# Side-chain swaps in a minibinder against a DUF2141 protein

The target is a DUF2141 domain-containing protein from Puniceispirillum, possibly just one domain of it. Its site is a patch of strands bordered by loops and short helical segments.

Target sequence: MEQHLRFRTRLLIRIFLASTMVALATHYASAADLTIHVINENNSSGVAFISVQPASEANSFPRGKAIYNKKMAMIPHSKAKFTIKDIPSGAYAVSAFLDINNNQKLDMNLIGAPTEPYGFSNDARGLFGPPEFTDAAFIIKKDTMRNRHTIKIY

Starting binder, 94 residues: NEAIKELLEIQAEITQQQIHQAWYLIMFYAWMIENGDEENKEEYKEQMEKAEKRYKKLLKRQKRLFQQLLALVEDEDEEEAAEIRALLKKVDKQ

Folding the sequences together gives this model.
């Protein structure tokens, strides 16, 4: 009888520790939600093309593979938001551009055409090209932290 | 020589707008290659390649314009010369 109790006690401790290890592992593997606020500060209507790229694509930013792409219509001076669920923790950058010409084509023929509207996370901008990933980058942490970022298109 | 400087500044400003349009177009077609209509993918690739070639040519032109501006001001205005040297460094890093 005493050996049976010791055996069952040892087994329950092993099951409990295994359950704790699994719960801890799944907790570390959990991702966070990312909420992106998009603000069209431009005077034009258009379709916003939005991409979220991970740090693994930093060398090809903003042209690399995205973990999330979104296309949305926006009117002048409008605001929109969306939430991406279950994004792994890490560094990311957001790029956005507003296609104001012919519903999805950029027209290089316009003389004196206004600068095509765009935006990046952290309000990052480059002088002779897009900003570097590191300037636009932000860190996504577990859902105990706020992961909200604003992209101003202008 | 003030007229020449003004002309070069206008040319640099126009070139800057063209640089913006070229890399914006690269970004647009890169997005369309990944997310657009499959039947147009080859056209998107061709347009992106054209935009990339144009972007590289425009960067070289902008560098030459800044070098010409620097030559006009470096003995006259050190503050402006320092600004142009900083722009040259940034263009060279592209």
């Amino acid at each position: 009888m005493e050996q049976h109790l010791r055996f069952r006690t040892r087994l329950l401790i092993r099951i409990f520790l295994a359950s704790t290890m699994v719960a801890l592992a799944t907790h570390y593997a959990s991702a966070a939600d990312l909420t992106i606020h998009v603000i069209n500060e431009n005077n034009s209507s258009g379709v916003a093309f939005i991409s979220v790229q991970p740090a693994s694509e930093a060398n090809s930013f903003p042209r690399g593979k995205a973990i999330y792409n979104k296309k949305m219509a926006m009117i002048p001076h409008s605001k929109a938001k969306f939430t991406i669920k279950d994004i792994p923790s890490g560094a990311y950058a957001v790029s956005a551009f507003l296609d104001i010409n012919n519903n999805q084509k950029l027209d290089m023929n316009l003389i004196g055409a206004p600068t095509e509207p765009y935006g990046f996370s952290n309000d990052a901008r480059g002088l002779f090209g897009p900003p570097e990933f590191t300037d636009a980058a932000f860190i996504i942490k577990k859902d105990t932290m706020r992961n909200r970022h604003t992209i101003k298109i202008y | 020589n003030e007229a020449i400087k003004e002309l070069l500044e206008i040319q640099a400003e126009i070139t800057q707008q063209q640089i913006h349009q070229a890399w914006y177009l690269i970004m647009f077609y890169a997005w369309m290659i990944e997310n657009g209509d499959e039947e147009n993918k080859e056209e998107y690739k061709e347009q992106m390649e054209k935009a990339e070639k144009r972007y590289k040519k425009l960067l070289k032109r902008q560098k030459r314009l800044f070098q010409q501006l620097l030559a006009l001001v470096e003995d006259e205005d050190e503050e402006e010369a320092a600004e142009i040297r900083a722009l040259l460094k940034k263009v060279d890093k592209q």

The target's strands present the aromatic residues F49, F97, Y118 and F120, while its loops carry R63 and the stretch from L127 to P130. Binder helix 1 lays W23, Y24, M27, F28 and W31 across the strands, and side chains from all three binder helices gather around target F128. All structures here are computed, and calculation rather than measurement decides whether a swap strengthens binding, weakens it or leaves it alone. Each mutant is compared with the baseline, the best design so far.

## E6K and W23I

Together, E6K and W23I in helix 1 give a predicted gain. Position 6 has no lasting contact with the target as either glutamate or lysine. W23 lies against target Y118, F120, G129 and P130, and the smaller I23 keeps all but F120. Nearby, binder Y24, M27 and M32 pick up target L98, Y118 and F49, respectively, while binder L25 and F28 leave target L106. Less bulk at position 23 may let the helix settle onto the strands, although this pair does not separate the swaps. Both enter the baseline.

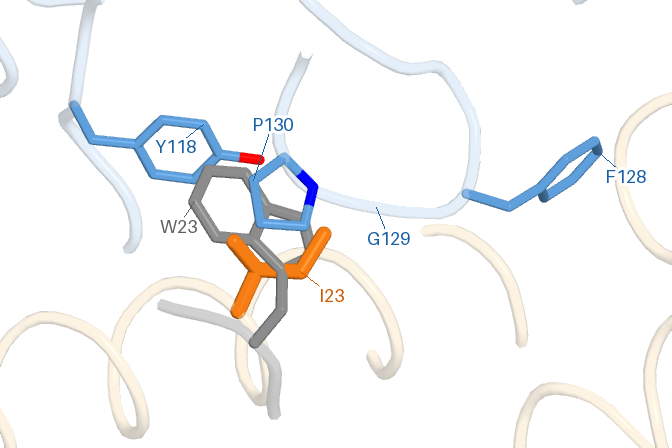
W23I with the old binder laid onto the new pose, showing the old side chain in gray, the new in orange, and target Y118, F128, G129 and P130 in blue. Here and below, any dashes link polar atoms that lie close in one sampled model; the description keeps to bonds found in a majority of the models.

## Q17D

Q17D leaves predicted binding about the same. The helix 1 glutamine has no steady partner, and aspartate only grazes target T115. The pose shifts, bringing binder R54 to target M108 and N109 as binder Q47 leaves M108. These changes may offset each other, and the swap is not kept.

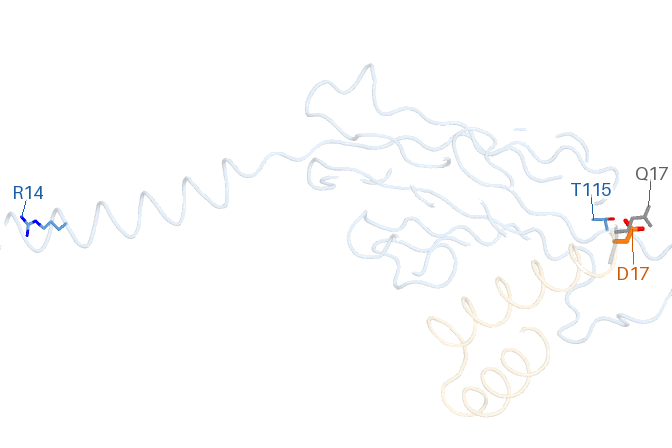
Q17D with target R14 and T115.

## I26K and F28I

The pair I26K and F28I is predicted to weaken binding greatly. In the baseline, these helix 1 residues rest on target R63 and F97, respectively. The mutant cannot be placed reliably, so its contacts are unknown. Lysine could repel the arginine, and isoleucine gives up an aromatic pairing, but neither swap can be blamed alone. The baseline stands.

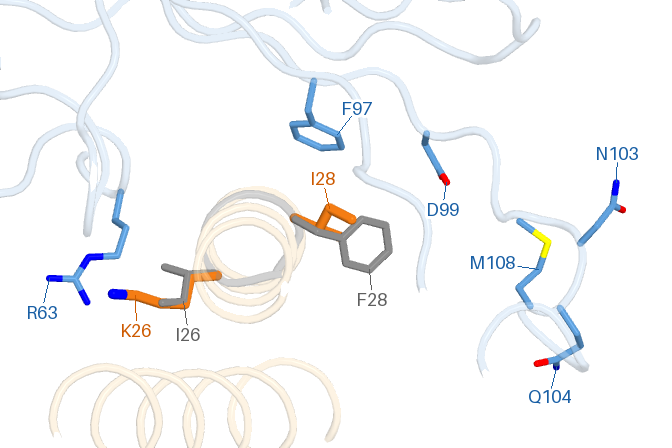
I26K and F28I with target residues including R63, F97 and N103.

## L59N

L59N, in helix 2, is computed to be unfavorable and is dropped. Leucine sits against target F128, whereas asparagine hardly reaches it. Binder Q16 also loses that ring, and binder Q47 loses target M108. A polar amide is probably a poor lining for the hydrophobic pocket that receives the phenylalanine.

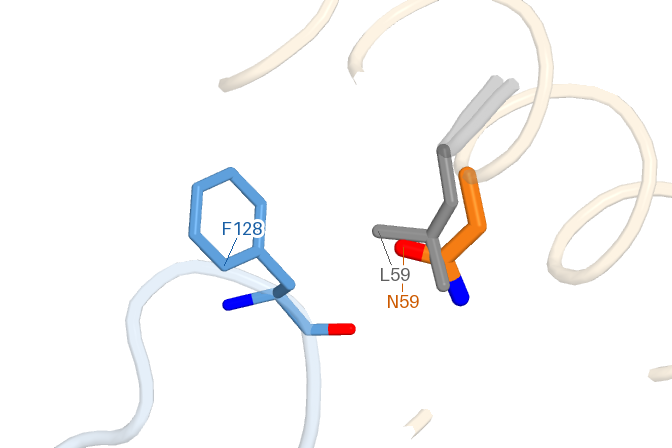
L59N with target F128.

## K90M

The predicted effect of K90M is neutral. The helix 3 lysine already touches target F128, presumably through its hydrocarbon stem. Methionine keeps that contact and adds target L127, while binder Q47 parts from target M108. The extra nonpolar contact brings no evident net benefit, so K90 stays.

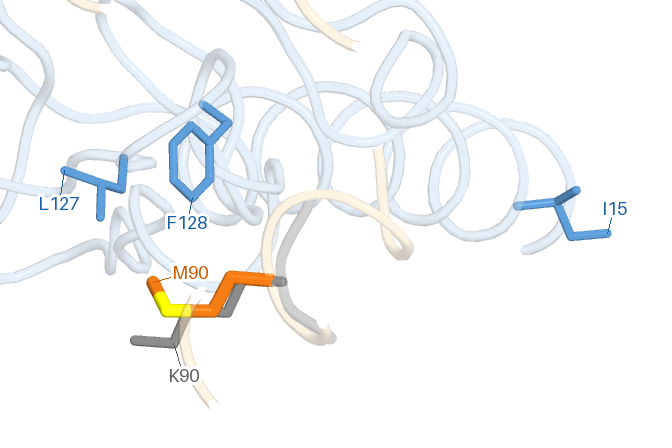
K90M with target I15, L127 and F128.

## E9A

E9A produces no clear change in predicted binding. The helix 1 glutamate only brushes target F7, and alanine has no stable contact, so little seems to be at stake here. In the shifted pose, binder L25 gains target L106 and binder Q47 loses target M108. The swap is set aside.

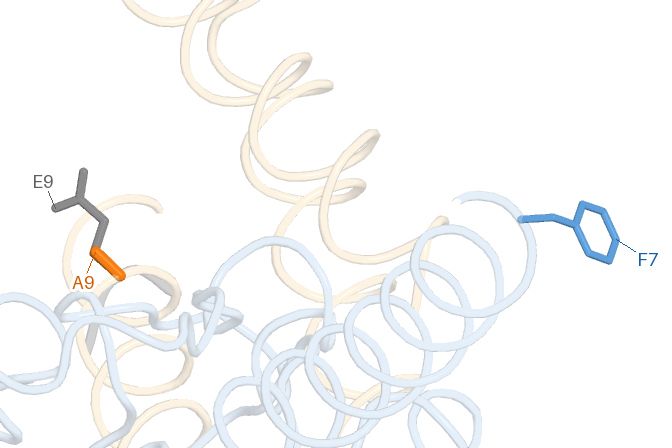
E9A with target F7.

## E9L and Q47L

The calculation neither favors nor disfavors E9L with Q47L. L9 loses the faint touch on target F7, and in helix 2, L47 trades the glutamine's packing against target M108 for a glancing contact with target L106. As the pose moves, binder H20 meets target T115 and binder L25 meets target L106. Neither new leucine appears to find a snug hydrophobic site, and neither is carried forward.

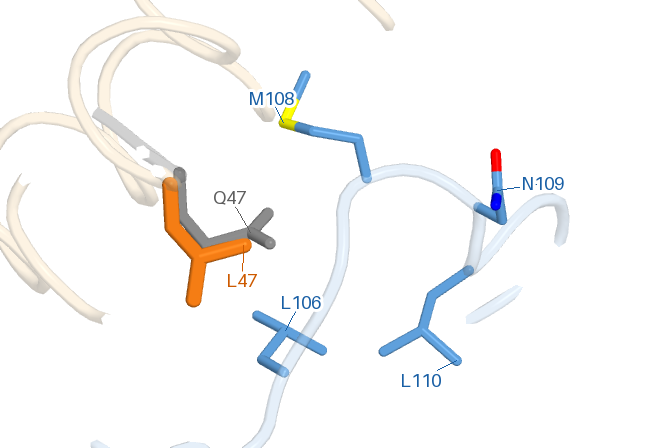
Q47L with target L106, M108, N109 and L110.

## E13D

E13D is computed to be about neutral. Neither acid makes a persistent target contact from this helix 1 position, which fits the result. The pose shifts and binder Q47 comes off target M108 at no apparent cost. The baseline is unchanged.

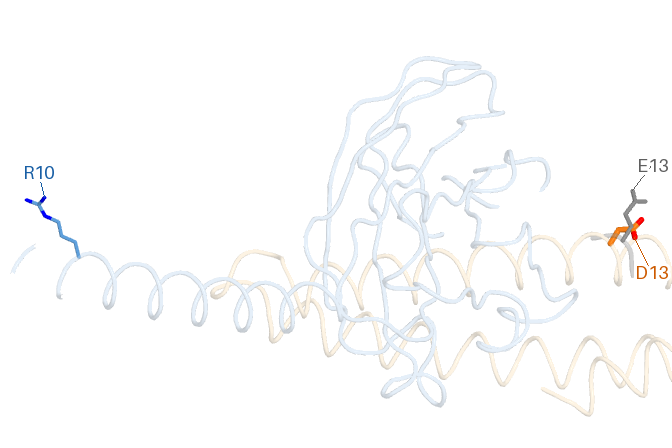
E13D with target R10.

## Q21S and L59V

Predicted binding holds roughly level with Q21S and L59V. In helix 1, Q21 lies against target A113, while serine meets target M108. V59 retains only a marginal contact with target F128. The altered pose adds a salt bridge from binder E34 to target K65 and separates binder Q47 from target M108.

Valine and asparagine at position 59 both loosen the contact with the ring, so valine's nonpolar character may be why it is tolerated, though compensation by S21 is also possible. Neither swap is kept.

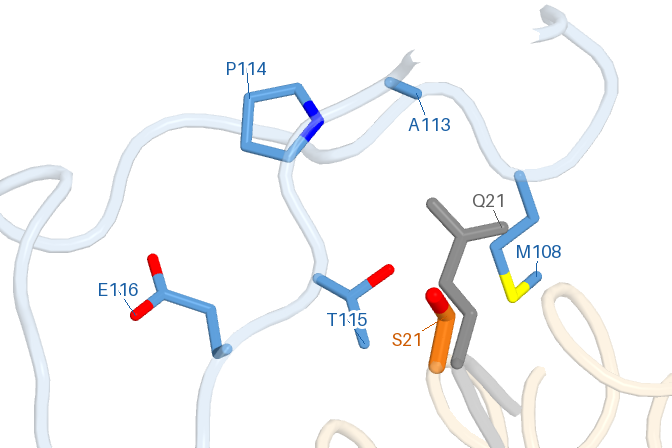
Q21S with target M108 and A113 through E116.

## Q21I

Q21I brings a large predicted loss and is discarded. The glutamine's contact with target A113 disappears, isoleucine scarcely touches target E116, and the shifted pose takes binder Q47 off target M108. The serine mutant also gives up the A113 and Q47 contacts, so those losses do not explain the result. One possibility is that a nonpolar side chain branched close to the backbone fits poorly beside this partly polar target loop.

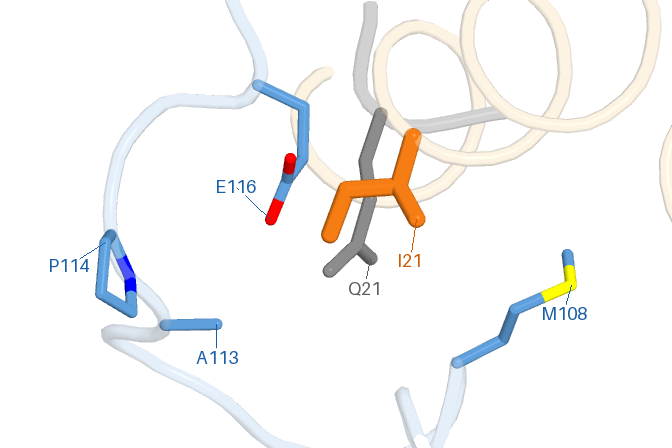
Q21I with target M108, A113, P114 and E116.

## Q62R

The calculation strongly disfavors Q62R. The helix 2 glutamine forms part of the wall around target F128, and with arginine no dependable pose emerges. A longer, charged side chain may crowd the pocket or resist burial, but there are no new contacts to check that idea against. Q62 stays.

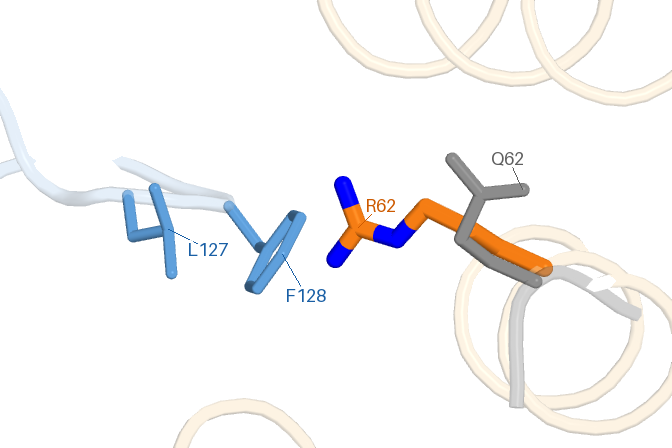
Q62R with target L127 and F128.

## M48E

M48E gives neither a predicted gain nor a predicted loss. The helix 2 methionine leans on target R63. Glutamate could in principle form a salt bridge there, yet it makes only slight contact. In the new pose, binder L25 reaches target L106, and binder R54 replaces Q47 against target M108. An opposite charge nearby seems insufficient without suitable geometry, and the swap is not adopted.

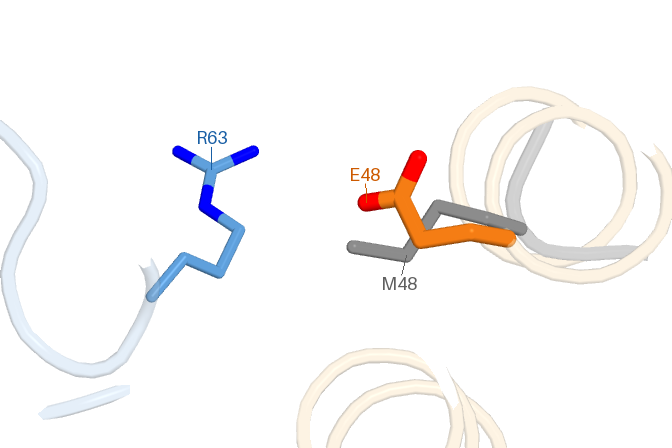
M48E with target R63.

## E34Q

E34Q, in helix 1, is predicted to strengthen binding. Glutamate merely skims target K65, whereas glutamine hydrogen-bonds to the backbone of target R63, G64 and A66. An amide can donate hydrogen bonds to backbone carbonyls, which a charged carboxylate cannot, and that likely explains its fit to this loop. The pose also adjusts, with binder L25 gaining target L106 and binder Q47 losing target M108. E34Q joins E6K and W23I in the baseline.

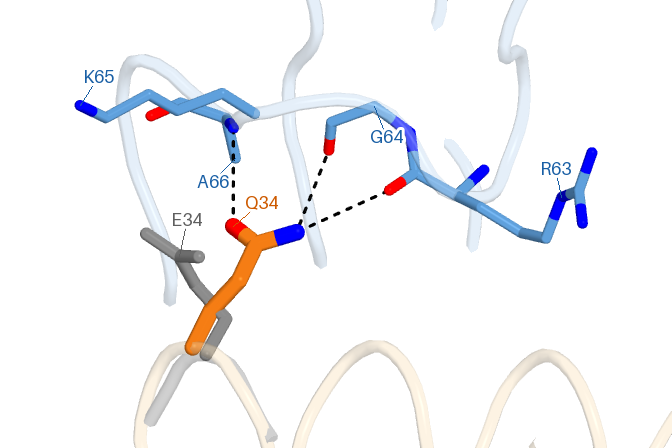
E34Q with target R63, G64, K65 and A66.

## Q16H

With Q16H, computed binding is essentially unchanged. Histidine does the same work as the helix 1 glutamine, hydrogen-bonding to the backbone of target L127 and resting against target F128. Elsewhere, binder Y55 slips off target G129. The two polar side chains look interchangeable here, and the baseline keeps Q16.

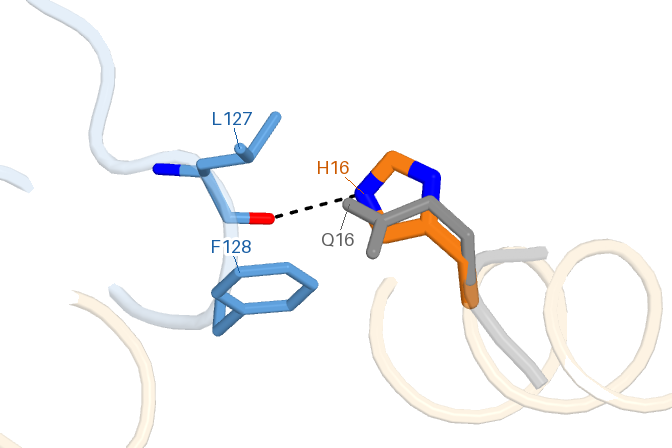
Q16H with target L127 and F128.

## Y55W

The predicted effect of Y55W is positive. The helix 2 tyrosine hydrogen-bonds to the backbone of target F128 and covers F128 and G129. Tryptophan preserves these interactions and extends to target P130. Its larger ring probably suits the glycine and proline surface while still offering a hydrogen-bond donor. Although binder L25 leaves target L106 and binder M48 leaves target R63, this mutant becomes the baseline.

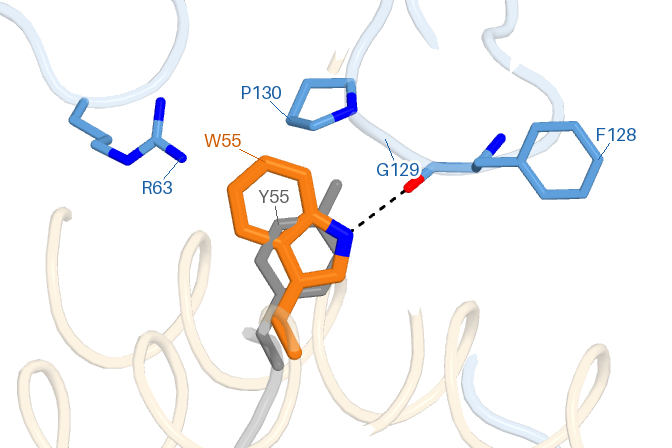
Y55W with target R63, F128, G129 and P130.

## V91A and Q94K

Combining V91A and Q94K results in a predicted loss. In helix 3, A91 still touches target F128, though with a smaller side chain. At the binder's tail, Q94 contacts target F128 and hydrogen-bonds to the G129 backbone; lysine instead bonds to the backbone of target P130 and forms a salt bridge with target E132.

Binder Q16 moves its packing from target F128 to L127, binder L87 also gains L127, and binder M48 regains target R63. Thinner coverage of the phenylalanine may outweigh these additions, but the cost cannot be assigned to either swap. Both are dropped.

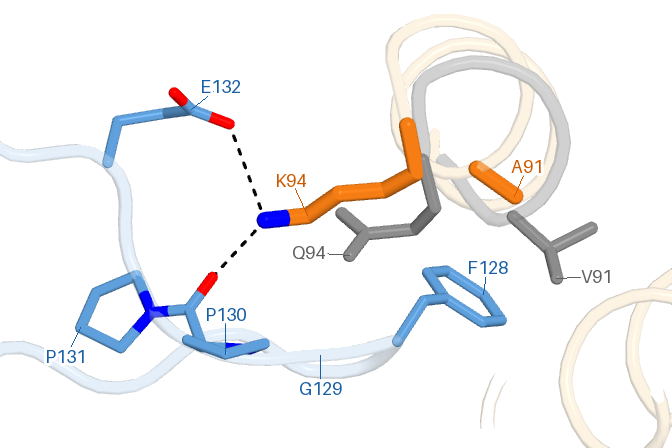
V91A and Q94K with target F128 through E132.

## Q21K and E52A

Q21K with E52A is computed to make little difference. Q21 now hydrogen-bonds to the backbone of target G112, while lysine bonds to that of target D107 and lies along target M108. Alanine removes the salt bridge from helix 2 to target R63. Meanwhile, binder I14 gains target I111, and binder Q18 engages target M108 and N109. The new contacts may balance the lost bridge, so this result does not show that E52 is dispensable. The baseline stands.

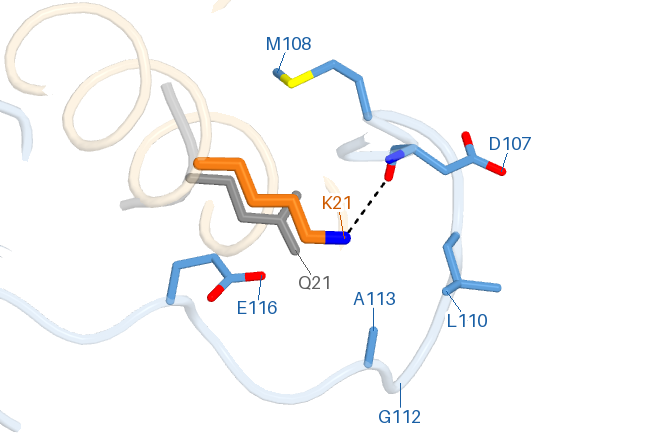
Q21K with target residues including D107, M108 and G112.

## I23W

I23W, which restores the starting residue, is disfavored by the calculation. Isoleucine contacts target Y118, G129 and P130, and tryptophan loses Y118. Its binder neighbor Y24 also loses packing against target L98, P117 and Y118. New contacts from binder L25 to target L106 and from binder M27 to target P62 apparently do not compensate. This lone swap supports isoleucine at position 23, at least alongside Q34 and W55, and suggests that extra bulk unseats Y24. I23 is retained.

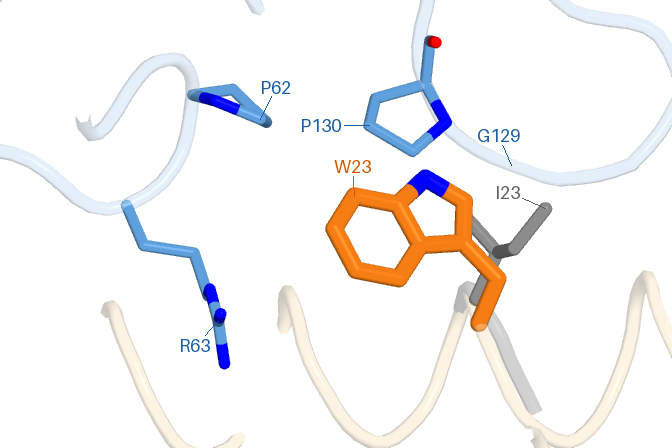
I23W with the old binder laid onto the new pose, alongside target P62, R63, G129 and P130.

## The resulting design and what the target favors

The best design carries E6K, W23I, E34Q and Y55W. It shows a large predicted gain over the start, and its interface is modelled with confidence.

Final sequence: NEAIKKLLEIQAEITQQQIHQAIYLIMFYAWMIQNGDEENKEEYKEQMEKAEKRWKKLLKRQKRLFQQLLALVEDEDEEEAAEIRALLKKVDKQ

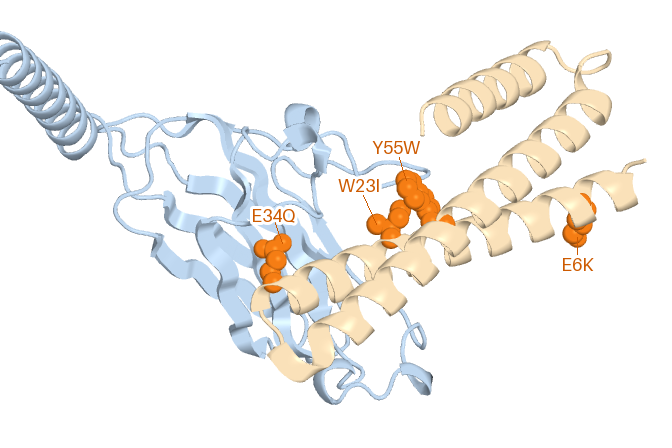
The whole final complex, with the target in pale blue, the binder in pale orange, and side chains that differ from the start as orange spheres.

Over the target's aromatic strands, the predictions favor a helix with compact, hydrophobic I23 beside Y24, M27, F28 and W31. Tryptophan at position 23 is disfavored, as is the combination of I26K and F28I. Binder Y24, M27 and W31 are never swapped, so their importance is inferred from contacts alone.

Around target F128, the predictions favor a close, largely nonpolar enclosure built from binder Q16, I19, W55, L59, Q62, F66, L87, K90, V91 and Q94. Position 55 benefits from a broad aromatic ring that can also donate a hydrogen bond, and position 16 accepts glutamine or histidine. The changes to avoid are asparagine at 59, arginine at 62, and V91A together with Q94K.

At the edges, the predictions favor polar side chains that can reach the target's backbone: glutamine over glutamate at binder position 34, and glutamine over isoleucine at 21, where serine and lysine are tolerated in paired swaps. Acidic swaps at 13, 17 and 48, and nonpolar ones at 9 and 47, offer no predicted benefit.